Interviewer: What is the target?

Designer: A tetratricopeptide repeat-containing protein from Cyanophyceae, possibly just one domain of it. The site lies mostly on its helices, with a few loop residues. All structures and binding outcomes here come from computation, not measurement.

Interviewer: The target's sequence is DAEPLYIQALEMTKRLLGDEHPSVATSLNNLAALYDSQGRYSEAEPLYIQALTMRKHFLGDEHPSVATSLNNLAELYRSQGRYSDAEPLYIQSLDMIKRLLGDKHPAVATCLNNLALLYDSQGRYSEAEPLYIQALTM

The starting binder, a nanobody numbered sequentially along its chain, is QVQLQESGGGLVQAGGSLRLSCAASGSTSSINMMGWYRQAPGKQRELVAVIMRSSTVYADSVKGRFTISRDNAKNTVYLQMDSLRPEDTAVYYCNAMAFGRRWLEYWGQGTQVTVSS

The predicted pose of the binder on its target:
């Protein structure tokens, strides 16, 4: 059971580095992803939002860790069928990764696949296919 | 859970070389990218280099001077830093990512690199 280990990591990070440290946001994001993967969406969402808020506050609105939070929150919303909430977050994450880390950064391919999955989930196949193809040729 | 341990930092004169190591332990099978970031005092953490299975990406400021490599048998990533400059002075952090539908991110504690002029 991974949950106790994630909770232990979060509490240790808070004790060593303080509640308002970027490493706390990383721990929250990873715990949220665990809950999300278990279908525990109501438990995941506030942790993802807290991680996003902390990262923007301490790292700035334009940061790779912020792009991570946007991607994960988008996927949480897509998993719940909340497609209109997810789409802008995926697009923001993709554009941010391109601006900060370059069009060739490995995360760009992953962002494209995730955005394609969003469209695929809605039956918007003509929008999904070029994104899948672009990710494959990277 | 993944743990990352950096080593190899230290003080070096401009023009010198250092090699950083980052050993990954724990549940490493889901890791599909590892890399190095650095943070100088008063600056935000910036990308230095990343490595995936078949590709590498370098920040423009380090191209031609730094080389990232990986030893899969040891779950270890290296950063060879040649022709070091005072502006390379920073805490260098190892990063590991599991990119998928959901992204997981792991960081090391950092190792100090100081380049004297």
């Amino acid at each position: 059971d991974a949950e106790p280990l994630y909770i232990q990591a979060l509490e240790m990070t808070k004790r060593l580095l303080g509640d308002e440290h970027p490493s706390v946001a990383t721990s929250l994001n990873n715990l949220a992803a665990l809950y999300d993967s278990q279908g525990r969406y109501s438990e995941a969402e506030p942790l993802y939002i807290q991680a996003l808020t902390m990262r923007k506050h301490f790292l700035g609105d334009e940061h790779p860790s912020v792009a991570t939070s946007l991607n994960n929150l988008a996927e949480l919303y897509r998993s719940q069928g909340r497609y209109s909430d997810a789409e802008p977050l995926y697009i923001q994450s993709l554009d941010m990764i391109k601006r900060l880390l370059g069009d060739k950064h490995p995360a760009v391919a992953t962002c494209l696949n995730n955005l394609a999955l969003l469209y695929d989930s809605q039956g918007r196949y003509s929008e999904a296919e070029p994104l899948y193809i672009q990710a494959l040729t990277m | 859970q993944v743990q990352l341990q950096e080593s190899g930092g230290g003080l070096v004169q401009a023009g010198g070389s250092l090699r950083l190591s980052c050993a990954a332990s724990g549940s490493t099978s889901s890791i599909n990218m590892m890399g190095w970031y650095r943070q100088a005092p008063g600056k935000q953490r910036e990308l230095v280099a990343v490595i995936m299975r078949s590709s590498t990406v370098y920040a423009d400021s380090v191209k031609g001077r730094f080389t990232i490599s990986r030893d899969n048998a040891k779950n270890t990533v290296y950063l060879q830093m040649d022709s070091l400059r005072p502006e390379d002075t920073a805490v260098y952090y190892c990063n590991a990512m599991a990119f998928g539908r959901r992204w997981l991110e792991y960081w090391g504690q950092g190792t100090q690199v100081t380049v004297s002029s």

Suppose V57Y is introduced in CDR2, where Val57 rests against the target's His105. What happens?

Designer: Probably little change in binding. Tyrosine keeps that contact and adds a hydrogen bond to the target's Leu101 backbone, to no evident benefit. Val57 stays.

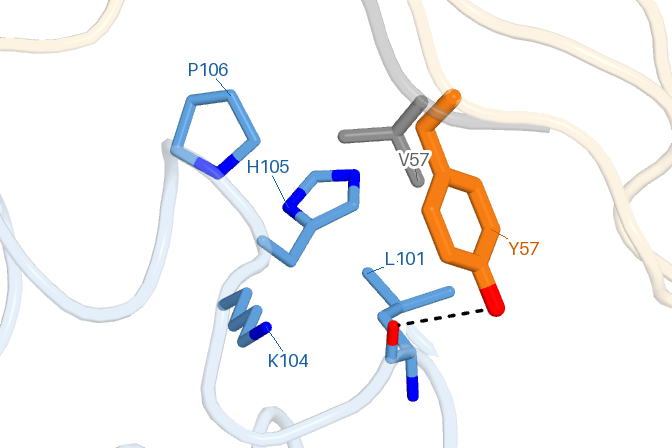
V57Y beside target Leu101 and His105, with the old side chain gray, the new one orange and target residues blue. Here and below, any dashes link polar atoms that lie close in one sampled model; the discussion ignores those that don't recur across predictions.

Interviewer: In CDR3, Phe99 lies against the target's Ala107 and Thr110. Will F99Y let the binder engage more strongly?

Designer: Yes, the prediction is stronger binding, so this becomes the best design so far. The ring still meets Ala107, though not Thr110, and binder Arg101 gains a backbone hydrogen bond to target Asn114. The added hydroxyl may shift the loop favorably.

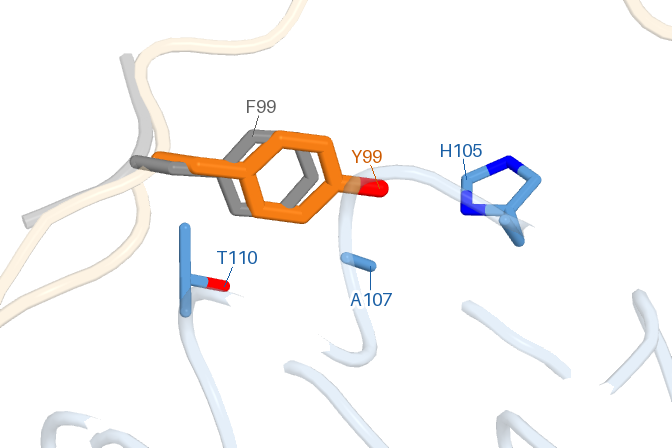
F99Y with target His105, Ala107 and Thr110.

Interviewer: Glu105 in CDR3 forms a salt bridge with the target's Arg55 and hydrogen bonds with Ser65, Thr68 and, through its backbone, Asn30. Characterise the outcome of E105D.

Designer: Essentially unchanged predicted binding, so Glu105 stays. The shorter acid keeps only Arg55 and Ser65, while binder Trp107 picks up target His63 and Ser65, perhaps compensating.

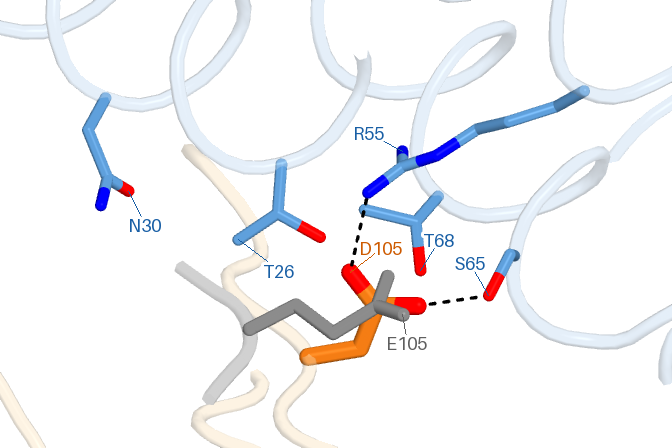
E105D with target Asn30, Arg55, Ser65 and Thr68.

Interviewer: Trp103 in CDR3 nestles among the target's Ala67, Thr68, Asn71, Ile97 and Cys111, its backbone bonded to Asn29 and Asn72. After W103R, how well does the binder bind?

Designer: Probably less well. It adopts a different pose, with arginine hydrogen bonding to target Asn113 instead. A flexible, charged chain seems a poor substitute for a broad ring in that partly nonpolar pocket.

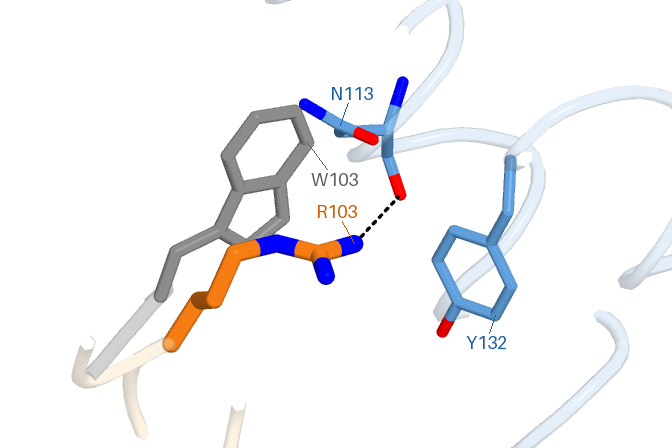
W103R with target Asn113 and Tyr132, the earlier binder overlaid on the candidate's pose.

Interviewer: If the best design so far acquires E105Q, replacing the acid paired with target Arg55, which way does binding move?

Designer: Downward, most likely. Glutamine hydrogen bonds to Asn30, Arg55 and Ser65, but the salt bridge and the Thr68 bond are gone. Those losses may contribute, without proving that charge is essential.

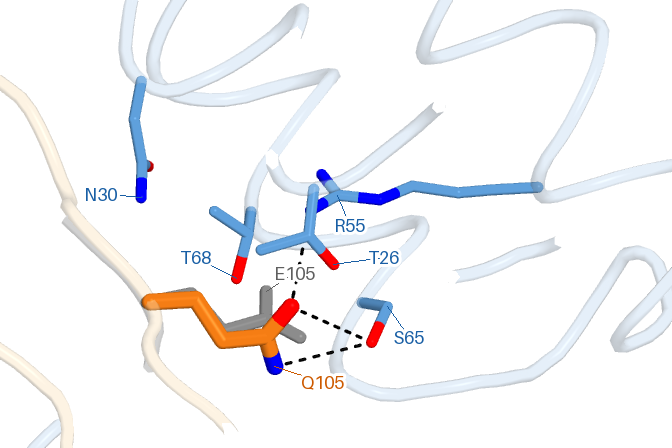
E105Q with target Asn30, Arg55, Ser65 and Thr68.

Interviewer: Suppose the mutation is V50L, in CDR2, where valine only grazes the target's His105.

Designer: Probably little change in binding. Leucine also just brushes His105, so this position appears peripheral. Val50 stays.

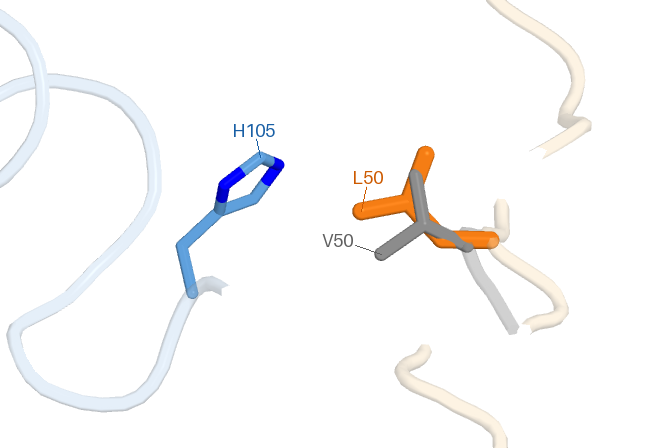
V50L with target His105.

Interviewer: Gly100 in CDR3 hydrogen bonds through its backbone to the target's Asn114. Will G100P strengthen binding?

Designer: No, it is predicted to be far weaker, and no reliable pose emerges. Proline has no backbone amide hydrogen and restricts the chain, whereas this turn may need glycine's small size and freedom.

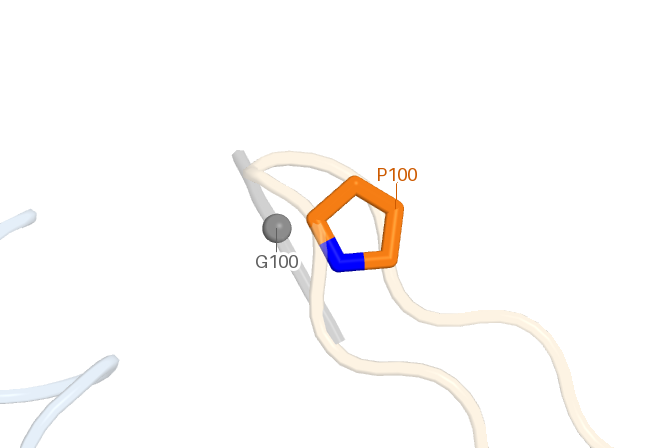
Close-up of G100P in the binder.

Interviewer: Characterise E105Y, which puts a ring in place of the glutamate contacting target Arg55, Ser65 and Thr68.

Designer: Severely impaired binding is predicted, with no trustworthy pose. The ring may fit badly among these polar residues, but there are no contacts to confirm that.

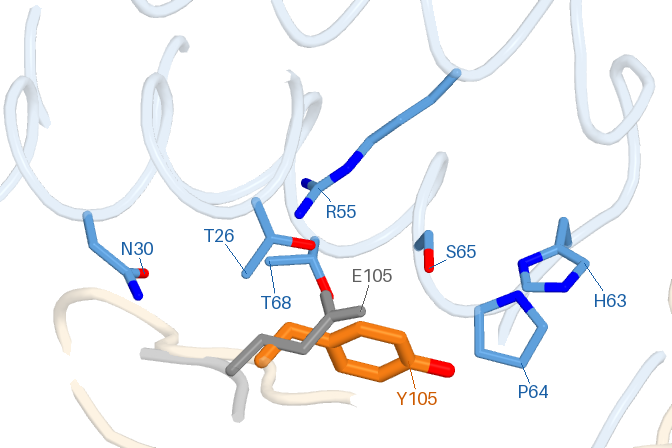
E105Y with target Arg55, His63, Ser65 and Thr68.

Interviewer: And after E105P, replacing that same salt-bridging glutamate, how well does it bind?

Designer: Probably about as well as before, so Glu105 remains. Proline only skims target Asn29, Asn30, Arg55 and Thr68, while framework Gln44 and Arg45 gain contacts with target Leu59 and His63. Those gains or a stiffer loop may compensate; the salt bridge appears dispensable here.

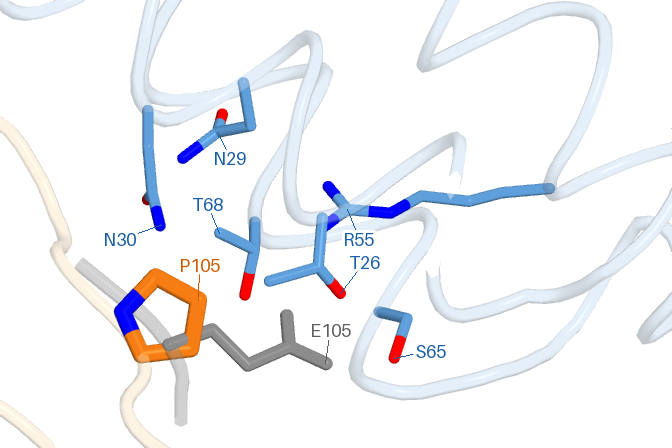
E105P with target Asn29, Asn30, Arg55 and Thr68.

Interviewer: If the candidate is E105N, swapping Arg55's acidic partner for a short amide, where does binding go?

Designer: Sharply downward, most likely, and the model cannot place the binder with confidence. Both amides fare worse than their matching acids, suggesting charge helps, though proline manages without it. Why asparagine costs so much is unclear.

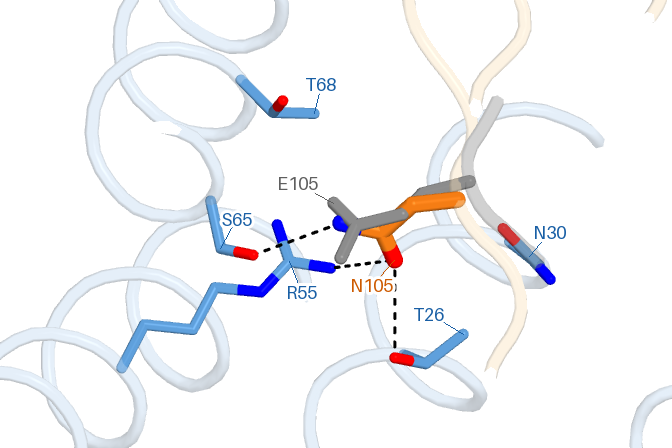
E105N with target Asn30, Arg55, Ser65 and Thr68.

Interviewer: Arg102 in CDR3 forms salt bridges with the target's Asp36 and Glu75. Suppose R102Y is introduced.

Designer: Binding would probably weaken. Tyrosine touches both acids and hydrogen bonds to Asp36, but binder Arg101 loses its bond to target Asn114. This acidic patch seems to prefer a positive partner.

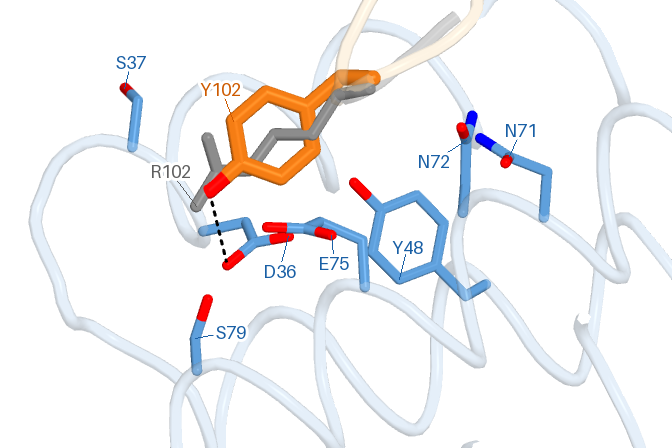
R102Y with target Asp36 and Glu75.

Interviewer: Met52 in CDR2 leans on the target's Pro106. Will M52S make the binder engage more strongly?

Designer: Yes, by the prediction, and it joins F99Y in the best design so far. Serine still touches Pro106, so the contacts don't explain the gain. Perhaps a small polar residue is easier to accommodate.

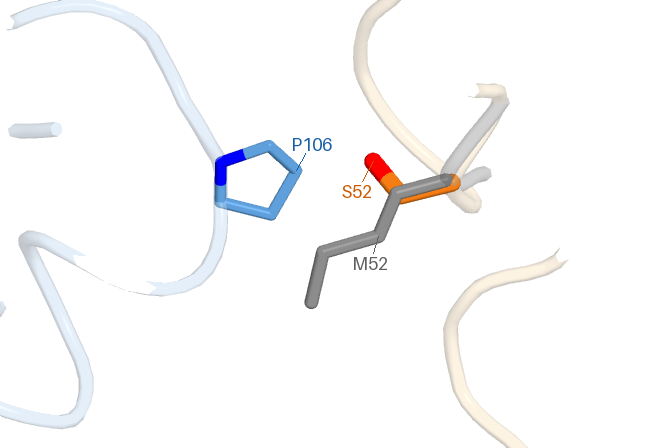
M52S with target Pro106.

Interviewer: Glu105 now contacts the target's Asn30, Arg55 and Ser65. Characterise E105H.

Designer: Greatly impaired binding is expected, with no dependable pose. Like tyrosine, histidine brings an aromatic ring without a negative charge, which this spot may tolerate poorly.

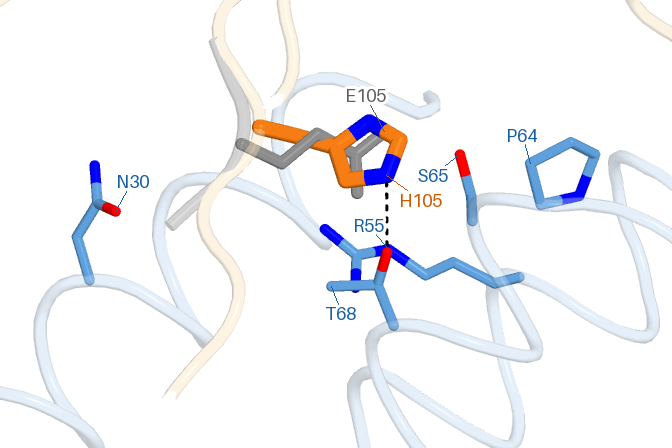
E105H with target Asn30, Arg55 and Ser65.

Interviewer: Arg102 still pairs with the target's Asp36 and Glu75, and also touches Ser37. How well does the binder bind after R102S?

Designer: Probably less well. Serine manages only a hydrogen bond to Asp36, and binder Arg101 again loses target Asn114. Large and small neutral replacements both fall short, pointing to arginine's charge.

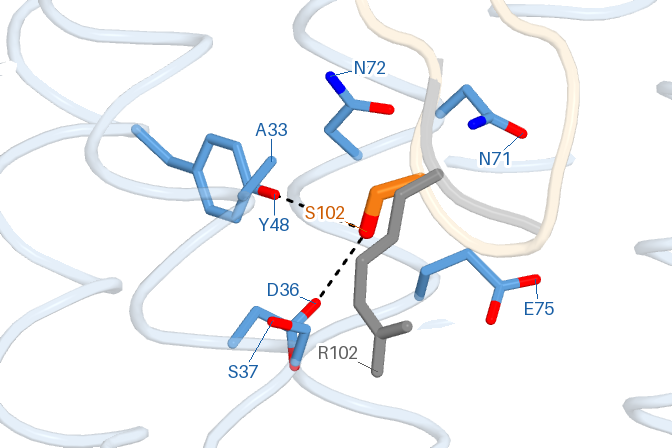
R102S with target Asp36, Ser37 and Glu75.

Interviewer: If the binder acquires G100T, at the glycine bonded to target Asn114, which way does binding move?

Designer: Downward, most likely. The backbone hydrogen bond disappears, and threonine makes only glancing contact with Thr110 and Asn114. As with proline, a side chain here may disturb the turn.

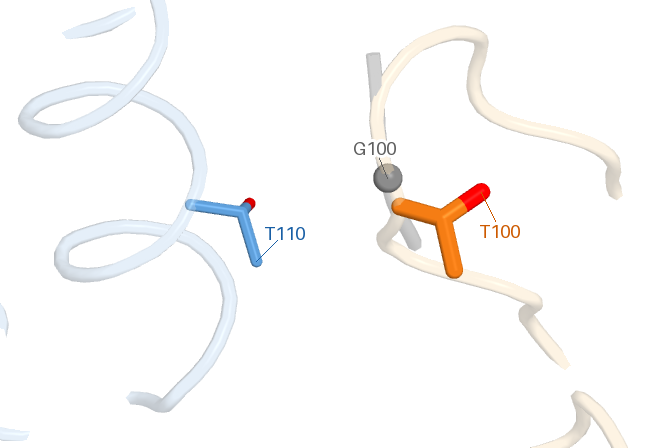
G100T with target Thr110.

Interviewer: Tyr106 in CDR3 only brushes the target's Tyr6 and Asn30. Suppose Y106D is introduced.

Designer: Binding would likely improve greatly, and this becomes the best design so far. Aspartate itself just grazes target Thr26 and Asn30. Elsewhere, binder Met33, Met97 and Tyr99 gain contacts with target Leu101, Pro64 and Pro106 respectively, while binder Arg101 loses Asn114 and Trp103 loses Ala107. Removing the ring may let the binder settle better, though the cause is uncertain.

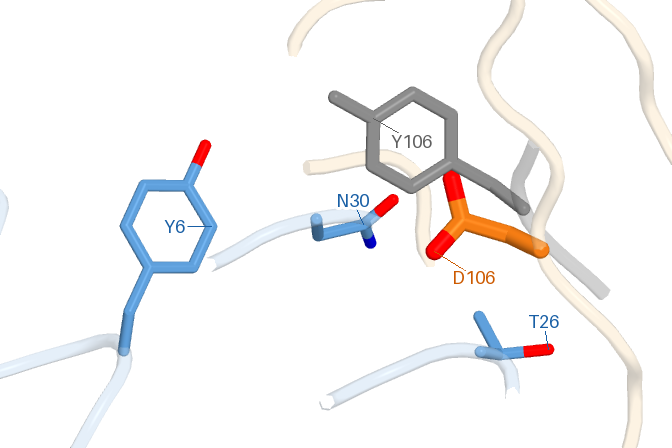
Y106D with target Tyr6, Thr26 and Asn30.

Interviewer: Arg101 in CDR3 lies along the target's Glu75 and Leu117, bonds to Asn71 through its backbone, and sits near the like-charged Arg78. Will R101S strengthen binding?

Designer: No, weaker binding is predicted. The backbone bond survives, but the side-chain packing goes, and binder Gln44 loses target Phe58. The long chain's contacts apparently outweigh any repulsion from Arg78.

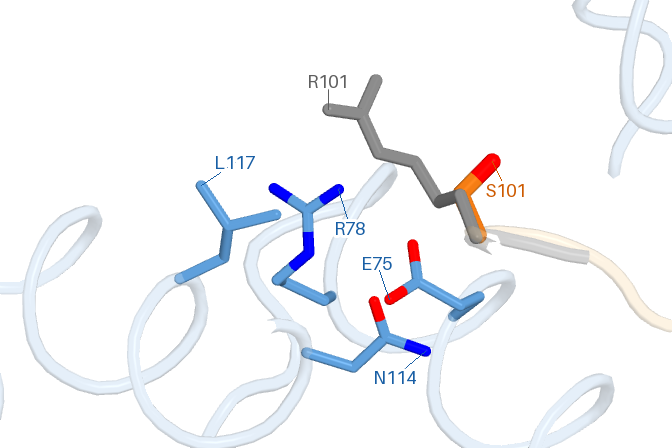
R101S with target Glu75, Arg78 and Leu117.

Interviewer: Tyr99 now covers the target's His105, Pro106, Ala107 and Thr110. Characterise Y99D.

Designer: Heavily impaired predicted binding, with no credible pose. Phenylalanine and tyrosine both sit on this largely nonpolar patch, where a small charged group probably offers little packing and is costly to strip of water.

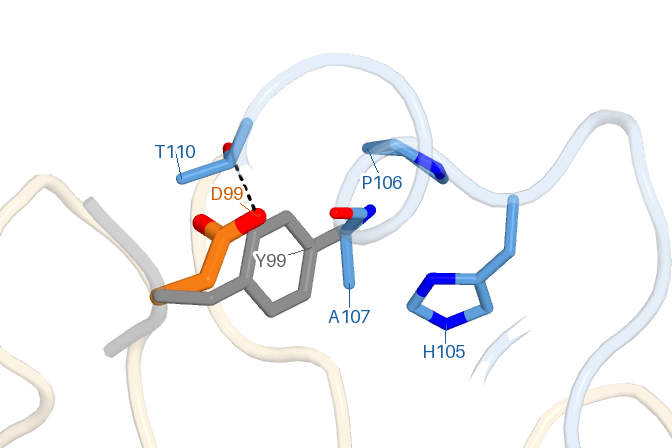
Y99D with target His105, Pro106, Ala107 and Thr110.

Interviewer: Which design is best overall?

Designer: The one carrying M52S, F99Y and Y106D. It is predicted to bind far better than the start, with a confidently modelled interface. Its sequence is QVQLQESGGGLVQAGGSLRLSCAASGSTSSINMMGWYRQAPGKQRELVAVISRSSTVYADSVKGRFTISRDNAKNTVYLQMDSLRPEDTAVYYCNAMAYGRRWLEDWGQGTQVTVSS

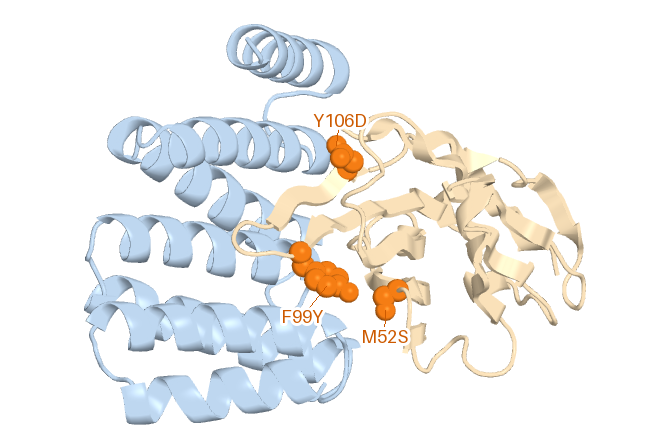
The final complex, with the target pale blue, the binder pale orange and side chains differing from the start as orange spheres.

Interviewer: What does this target want from a binder?

Designer: The predictions favor an interface carried by CDR3. They want an aromatic ring at binder position 99, preferably tyrosine, over target His105 to Thr110, and glycine at 100 beside Asn114. They favor arginine at 101 along Glu75 and Leu117, another at 102 facing Asp36, and tryptophan at 103 against Ile97 and Cys111. At 105, an acid facing Arg55 does well and proline is tolerated, but amides and aromatic rings are best avoided.

They also disfavor an acid at 99, proline or threonine at 100, serine at 101, neutral residues at 102 and arginine at 103. Extra bulk at 50 or 57 brings no clear benefit, while smaller polar residues, serine at 52 and aspartate at 106, are favored even though they touch the target very little.